# Fitting a nanobody to an ABC transporter-like protein

The starting design is a 114-residue nanobody that meets its target, an ABC transporter-like protein, with all three CDR loops and a little of its framework.

Target sequence: MTRLLEIRDLRASYNASEVLHGIDMNVEAGQVTALLGANGAGKTTTLRAICRFMARTSGKVTFRGQQIEDRSTEQIAVLGVGHVPDGRGTFLGLTTRENLYLGCHARKDRRAVEEDVERMYDYFPRLKERRAQQAGTLSGGEQQMLAIARALMARPALLLLDEPSFGLAPMMVRDIFAIMRRIRDEQQVAILLVEQNARIALELADTAYLLESGRIVKHGTSESMRGDDAVRRAYLGE

Starting design: DVQLQESGGGLVQAGGSLRLSCAASGSVLNFLAMGWWRQAPGKEREFVARIIYGSDIKLADSVKGRFTISIDSAENTLALQMNRLKPEDTAVYYCFAVSLLQYWGQGTQVTVSS

The two are predicted to dock like this:
Amino acid sequence: MTRLLEIRDLRASYNASEVLHGIDMNVEAGQVTALLGANGAGKTTTLRAICRFMARTSGKVTFRGQQIEDRSTEQIAVLGVGHVPDGRGTFLGLTTRENLYLGCHARKDRRAVEEDVERMYDYFPRLKERRAQQAGTLSGGEQQMLAIARALMARPALLLLDEPSFGLAPMMVRDIFAIMRRIRDEQQVAILLVEQNARIALELADTAYLLESGRIVKHGTSESMRGDDAVRRAYLGE
Amino acid sequence: DVQLQESGGGLVQAGGSLRLSCAASGSVLNFLAMGWWRQAPGKEREFVARIIYGSDIKLADSVKGRFTISIDSAENTLALQMNRLKPEDTAVYYCFAVSLLQYWGQGTQVTVSS
């Protein structure tokens, strides 16, 4: 397996309050990895720590063979890490089309950008229909789709998704996850998926990590995690 | 963290001019886009103007030819020059800025009397 992201002894704090207490995990190229856990376990903080965003961090983070723990958030994005944060992923003050183009602000390949925009519209036809519409008038599911599409405009090697299912109707969740599967398969994008909903996350993921109180307490293939009695009872409703 | 503060609002006679400013804490070098939205009493918030990458400007049709948007990168300020103001321009004007996140200011009142 090719390690795209390697995390060792990652600690993260807000002010003096430590949230991650030394976690280890990997993300393999072209694979979906889920990070599971209850609210407050440190899932969002893990994504922010990888991106050097809002949290103070220590430990070692290696991406595509390069240590990134001393890089800025912008430098990490240029290296090929896309981040779709919870609750603030879509630029509500801009149109759908403007959101997409901002995702590729660092790209110089203008013709390929237009092809990628059309590809995003193929994945997300509702965005094409609303391309001139202000993003703040889109539904929550459409805003989530737009945030994902915008992050993909940078052609990342790794896409970090923070609870993409939160607050969405079940049918919309299924649609978004089906599209993410297509994108992983067609574009060979690795995904690190943070989810509280273990069932939907394990259906998409190849491997999973369980985060509790800032520590990884279990990991394995999605099959082994679905078969684990503790995971089944605590996180799958069984 | 990023804070946006609008200024320059007030009361003006129809046909008059106002200049709104929006100051950002931190460097505007981090912003990919900035702009203005407004909300009139009892109405939905509406787009006024935005500037992307410091140079790509778009204005709402209702304000084209009357309003100008600009950025002063030396002072980290966004400006909206509003000329030939009409009573219909009466609203709270909100500044926004975009980087990794989107930020909004608190708003400044513009009132245009007939």

Numbering runs sequentially along each chain, not by an antibody scheme. Every structure and effect on binding described here comes from computation rather than experiment.

A target loop spanning F91 to L94 lies at the center of the site. The binder's W37, F96, V98 and Q102 gather around it, and Q102 hydrogen-bonds to its backbone at L92 and G93. From CDR2, R50 lies against the target's L94 and forms a salt bridge with its E98, which binder I52 also touches. Binder L32 and Y53 rest on the target's H105, with Y53 also reaching its L102. Elsewhere, L100 and L101 of CDR3 cover the target's F53.

## 1. Y53→F/G54→K

Problem: In CDR2, Y53 leans on the target's L102 and H105, while G54 makes no lasting contact. What happens when Y53→F/G54→K removes a hydroxyl and adds a lysine?

Solution: The pair is predicted to be helpful and is carried forward. Binder F53 keeps both of the tyrosine's partners, K54 finds no steady one, and binder K58 gains a salt bridge to the target's E98. The hydroxyl seems dispensable and CDR2 may settle differently, but neither edit can be credited alone. Both chains now have an F53.

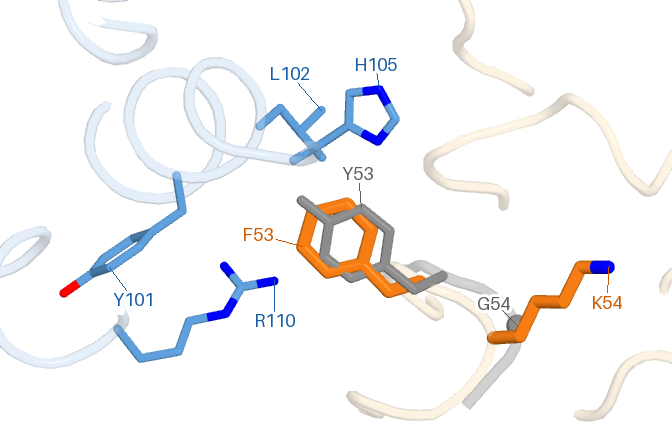
Y53→F/G54→K is shown with old side chains in gray, new ones in orange, and target residues Y101, L102, H105 and R110 in blue. These views use one predicted model apiece and draw its polar contacts as dashes; the discussion ignores those that don't recur across predictions.

## 2. K58→P

Problem: Binder K58 now pairs with the target's E98. How does the design fare with K58→P?

Solution: This edit is predicted to be very harmful, so lysine stays. Proline makes no stable contact, binder F53 leaves the target's L102 and H105, and binder W37 loses a hydrogen bond to the target's G93 backbone. Such scattered losses suggest that proline, which is rigid and lacks an amide hydrogen, disturbs the backbone supporting CDR2.

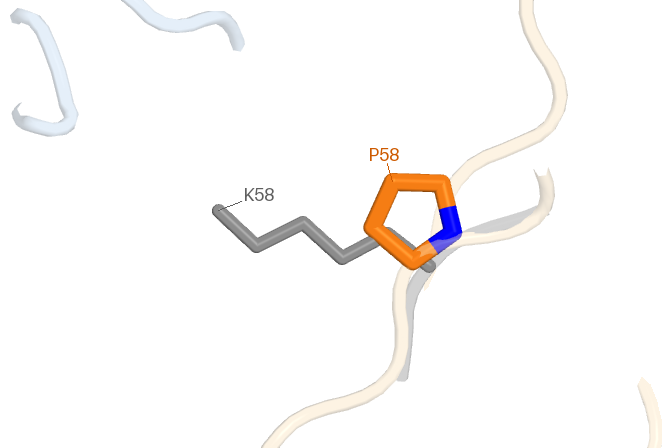
K58→P is shown with the old binder laid onto the new pose and no target residue near enough to draw.

## 3. V98→I/L100→W

Problem: In CDR3, V98 touches the target's F91 and L100 its F53. What comes of enlarging both with V98→I/L100→W?

Solution: Together they are predicted to be harmful, and neither is kept. I98 meets the target's L94 and L102 instead of F91, while W100 holds the target's F53 and adds T73. Leaving F91 or accommodating the bulky indole may cost more than the new contacts return.

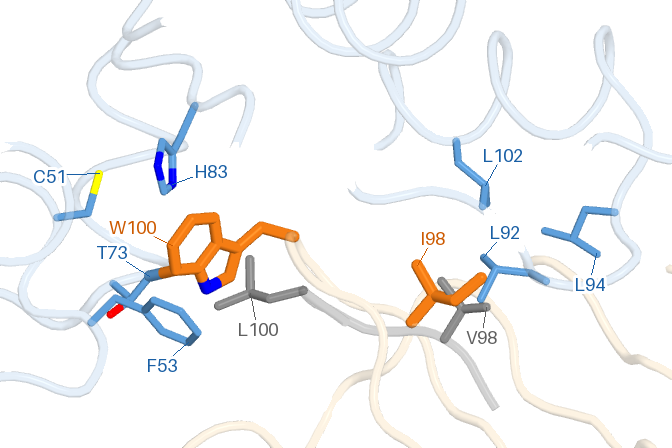
V98→I/L100→W appears among target residues including F53, T73, L94 and L102.

## 4. R50→Y

Problem: Binder R50 lies along the target's L94 and pairs with its E98. What does R50→Y, an aromatic ring in place of a charge, do here?

Solution: Tyrosine is predicted to be severely harmful, and the best design so far stands. The variant cannot be placed reliably on the target, so its contacts are unknown. Arginine probably suits this spot by offering both a hydrocarbon stem for the leucine and a positive tip for the glutamate.

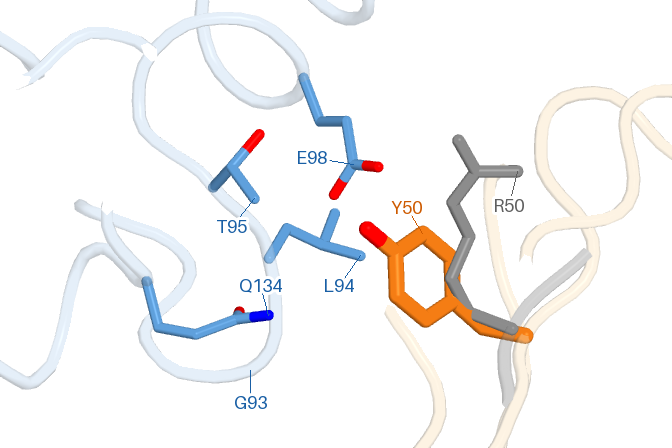
R50→Y is laid onto the earlier design's pose, beside target residues G93, L94, T95, E98 and Q134.

## 5. L32→F

Problem: In CDR1, L32 rests against the target's H105. How does L32→F, which offers that histidine a ring, turn out?

Solution: It is predicted to be strongly harmful, and leucine remains. No trustworthy bound arrangement emerges, so contacts cannot explain the result. Aromatic rings can stack on histidine, but this space may be too tight for phenylalanine.

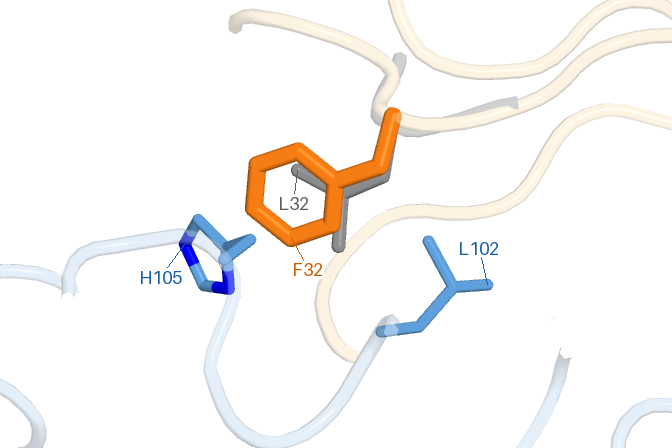
L32→F is drawn with the target's L102 and H105.

## 6. L100→H

Problem: Binder L100 touches only the target's F53. What follows from placing a polar ring there with L100→H?

Solution: Histidine is predicted to be helpful and joins the best design so far. It keeps the target's F53, reaches T73 and H83, and hydrogen-bonds to H83. A compact ring that both packs and bonds probably suits this partly polar patch. Elsewhere, binder A33 meets target L94 and binder F47 meets target Q134. The K58 salt bridge disappears, which suggests that its loss alone does not explain design 2.

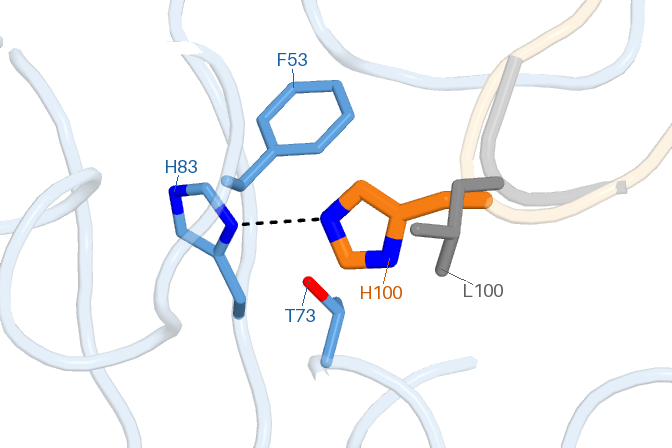
L100→H is shown beside the target's F53, T73 and H83.

## 7. Y103→M

Problem: Binder Y103 only grazes the target's F53. What is the effect of Y103→M?

Solution: The swap is predicted to be harmful and is dropped. Methionine has no persistent contact with the target, but so small a loss hardly explains the outcome. The tyrosine may help hold CDR3 in shape.

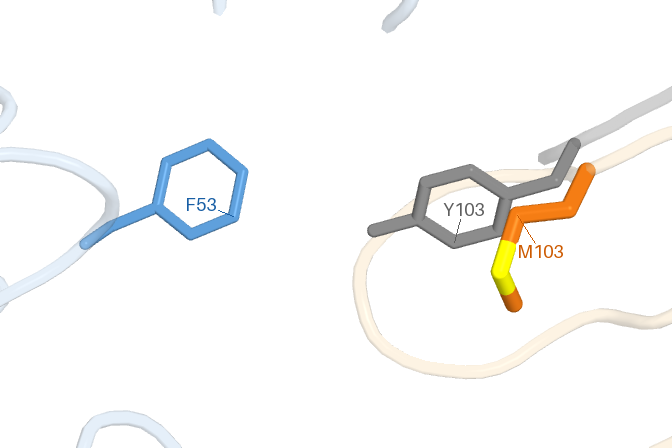
Y103→M appears with the target's F53.

## 8. R50→P/L101→P

Problem: Binder R50 engages the target's L94 and E98, while binder L101 now lies against the target's F53 and P85. Where does R50→P/L101→P lead?

Solution: The two prolines are predicted to be very harmful, and both are discarded. No dependable model of the complex results. Losing the salt bridge, shortening a hydrophobic side chain and constraining two stretches of backbone could each contribute.

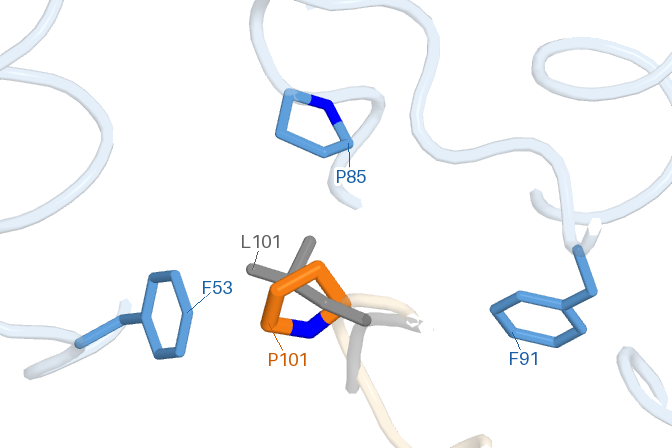
L101→P is laid onto the earlier design's pose, near target residues F53, P85 and F91.

## 9. H100→Y/Q102→W

Problem: Binder H100 sits among the target's F53, T73 and H83, bonding to the last. Binder Q102 touches the target's F91 and L92 and bonds to its backbone at L92 and G93. How does H100→Y/Q102→W compare?

Solution: This combination is predicted to be highly harmful, leaving the best design so far unchanged. Where the variant would sit is uncertain. The larger rings may crowd the site or fail to reproduce the hydrogen bonds, and their effects cannot be separated.

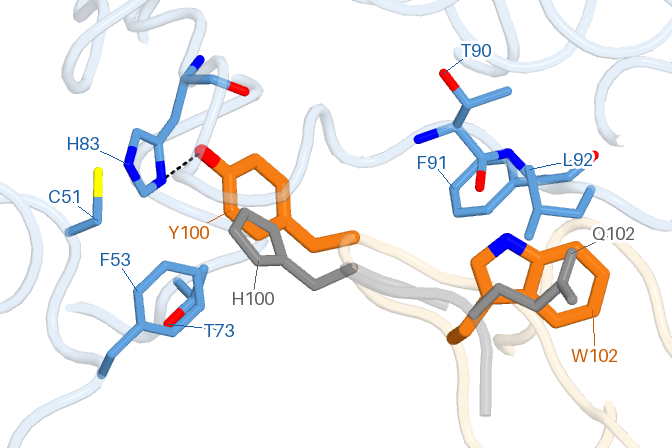
H100→Y/Q102→W is shown with target residues including F53, T73, H83, F91 and L92.

## 10. L32→I/F53→L

Problem: The binder's L32 and F53 share the target's H105, and the phenylalanine also covers its L102. Both positions stay hydrophobic in L32→I/F53→L, so what results?

Solution: The edits are predicted to be harmful and are not retained. I32 touches both of those target residues, but L53 no longer holds either steadily. Leucine may lack the reach and flat face of the ring, though a cost from isoleucine's branching is also possible.

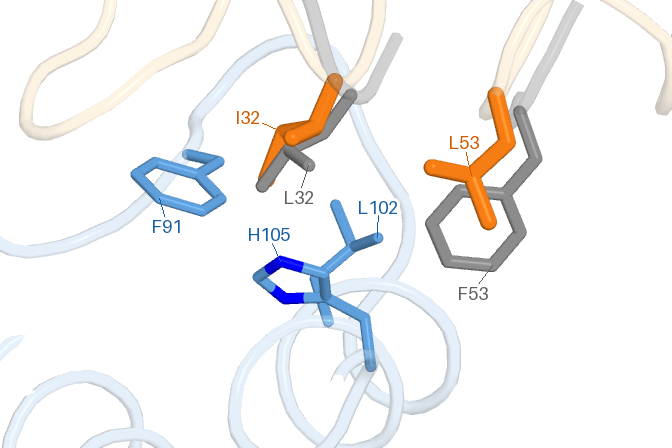
L32→I/F53→L is drawn beside the target's F91, L102 and H105.

## 11. R50→Q/Q102→R

Problem: Binder R50 contacts the target's L94 and E98, and binder Q102 bonds to the backbone of the central target loop. What if they trade side chains, as in R50→Q/Q102→R?

Solution: The exchange is predicted to be severely harmful and is set aside, with no convincing placement on the target. Net charge is unchanged, so location probably matters: glutamine cannot form a salt bridge with E98, and arginine may fit poorly against the loop.

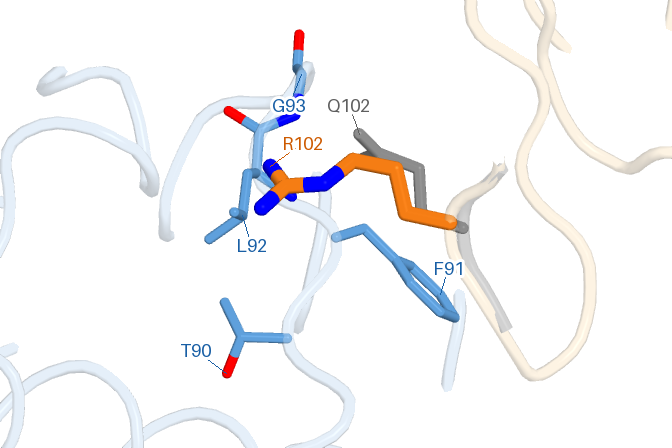
Q102→R is laid onto the earlier design's pose, alongside target residues T90, F91, L92 and G93.

## 12. R50→G/S99→T

Problem: While binder R50 spans the target's L94 and E98, binder S99 merely brushes its F91. What does R50→G/S99→T bring?

Solution: These edits are predicted to be very harmful, and neither goes forward. The modelled complex is too uncertain to supply contacts. Removing the arginine side chain is the likelier cause, given design 4, but threonine is not tested alone.

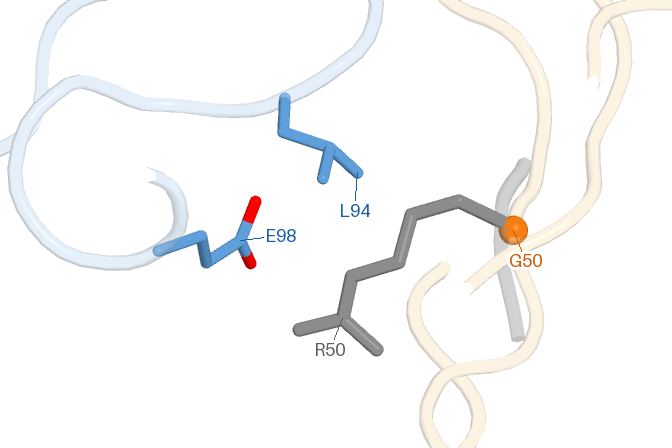
R50→G is laid onto the earlier design's pose, next to the target's L94 and E98.

## 13. L101→F/Q102→E

Problem: Binder L101 touches the target's F53 and P85, while binder Q102 lies on its F91 and L92 and bonds to the loop backbone. How does the design respond to L101→F/Q102→E?

Solution: Predicted to be helpful, both edits enter the best design so far. F101 keeps the leucine's partners and adds the target's M54, while E102 preserves the packing and the hydrogen bonds to L92 and G93. Binder I52 and F53 gain the target's Y101, and K58 regains its salt bridge, although binder A33 and F47 lose target L94 and Q134, respectively. The ring plausibly fills the hydrophobic patch better while glutamate preserves glutamine's shape, but the credit belongs to the pair.

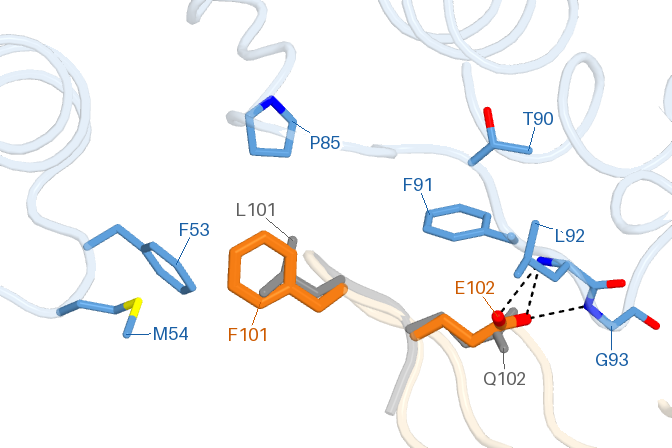
L101→F/Q102→E appears with target residues including F53, M54, P85, F91, L92 and G93.

## 14. F96→L

Problem: Binder F96 lies over the target's G93 and L94. What happens with the smaller side chain of F96→L?

Solution: Leucine is predicted to be strongly harmful, so phenylalanine stays. L96 only skims L94, and binder W37 loses a contact with the target's Q134. Glycine leaves the target's backbone exposed, and a broad ring probably covers it in a way leucine cannot.

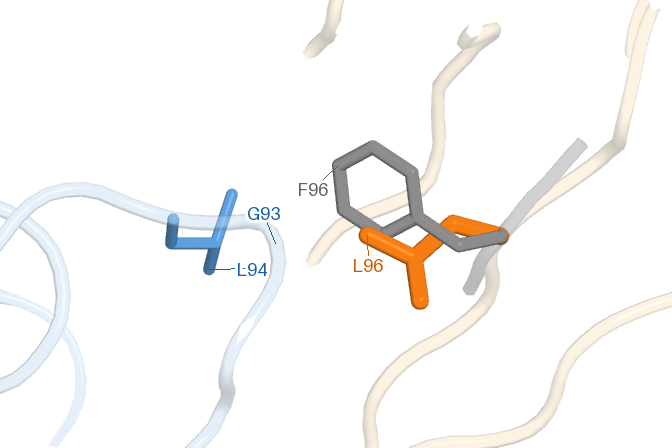
F96→L is shown with the target's G93 and L94.

## The resulting design

Design 13 is the best overall. It carries Y53→F/G54→K/L100→H/L101→F/Q102→E, edits that together are predicted to be very helpful relative to the start, and its interface is modelled with confidence.

Final design: DVQLQESGGGLVQAGGSLRLSCAASGSVLNFLAMGWWRQAPGKEREFVARIIFKSDIKLADSVKGRFTISIDSAENTLALQMNRLKPEDTAVYYCFAVSHFEYWGQGTQVTVSS

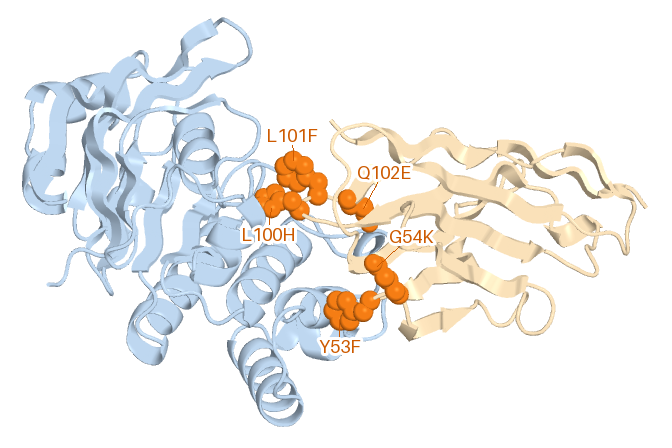
The final complex shows the target in pale blue and the binder in pale orange, with side chains that differ from the start as orange spheres.

## What this target wants

At the central target loop, the predictions favor an aromatic ring at binder position 96 and glutamate or glutamine at 102 to bond with the backbone. Beside these, they favor arginine at 50, serving both L94 and E98 of the target. Every design that replaces it fares far worse, although only the tyrosine edit isolates the position.

Around the target's F53, the preferred binder residues are a hydrogen-bonding histidine at 100 and a hydrophobic side chain at 101, with phenylalanine doing best in company with E102. Around the target's L102 and H105, they are leucine at binder position 32 and an aromatic ring at 53.

The predictions argue against proline at binder position 58, phenylalanine at 32, leucine at 96 and methionine at 103. Larger rings at 100 and 102 also look unpromising, though they are tested only alongside other edits.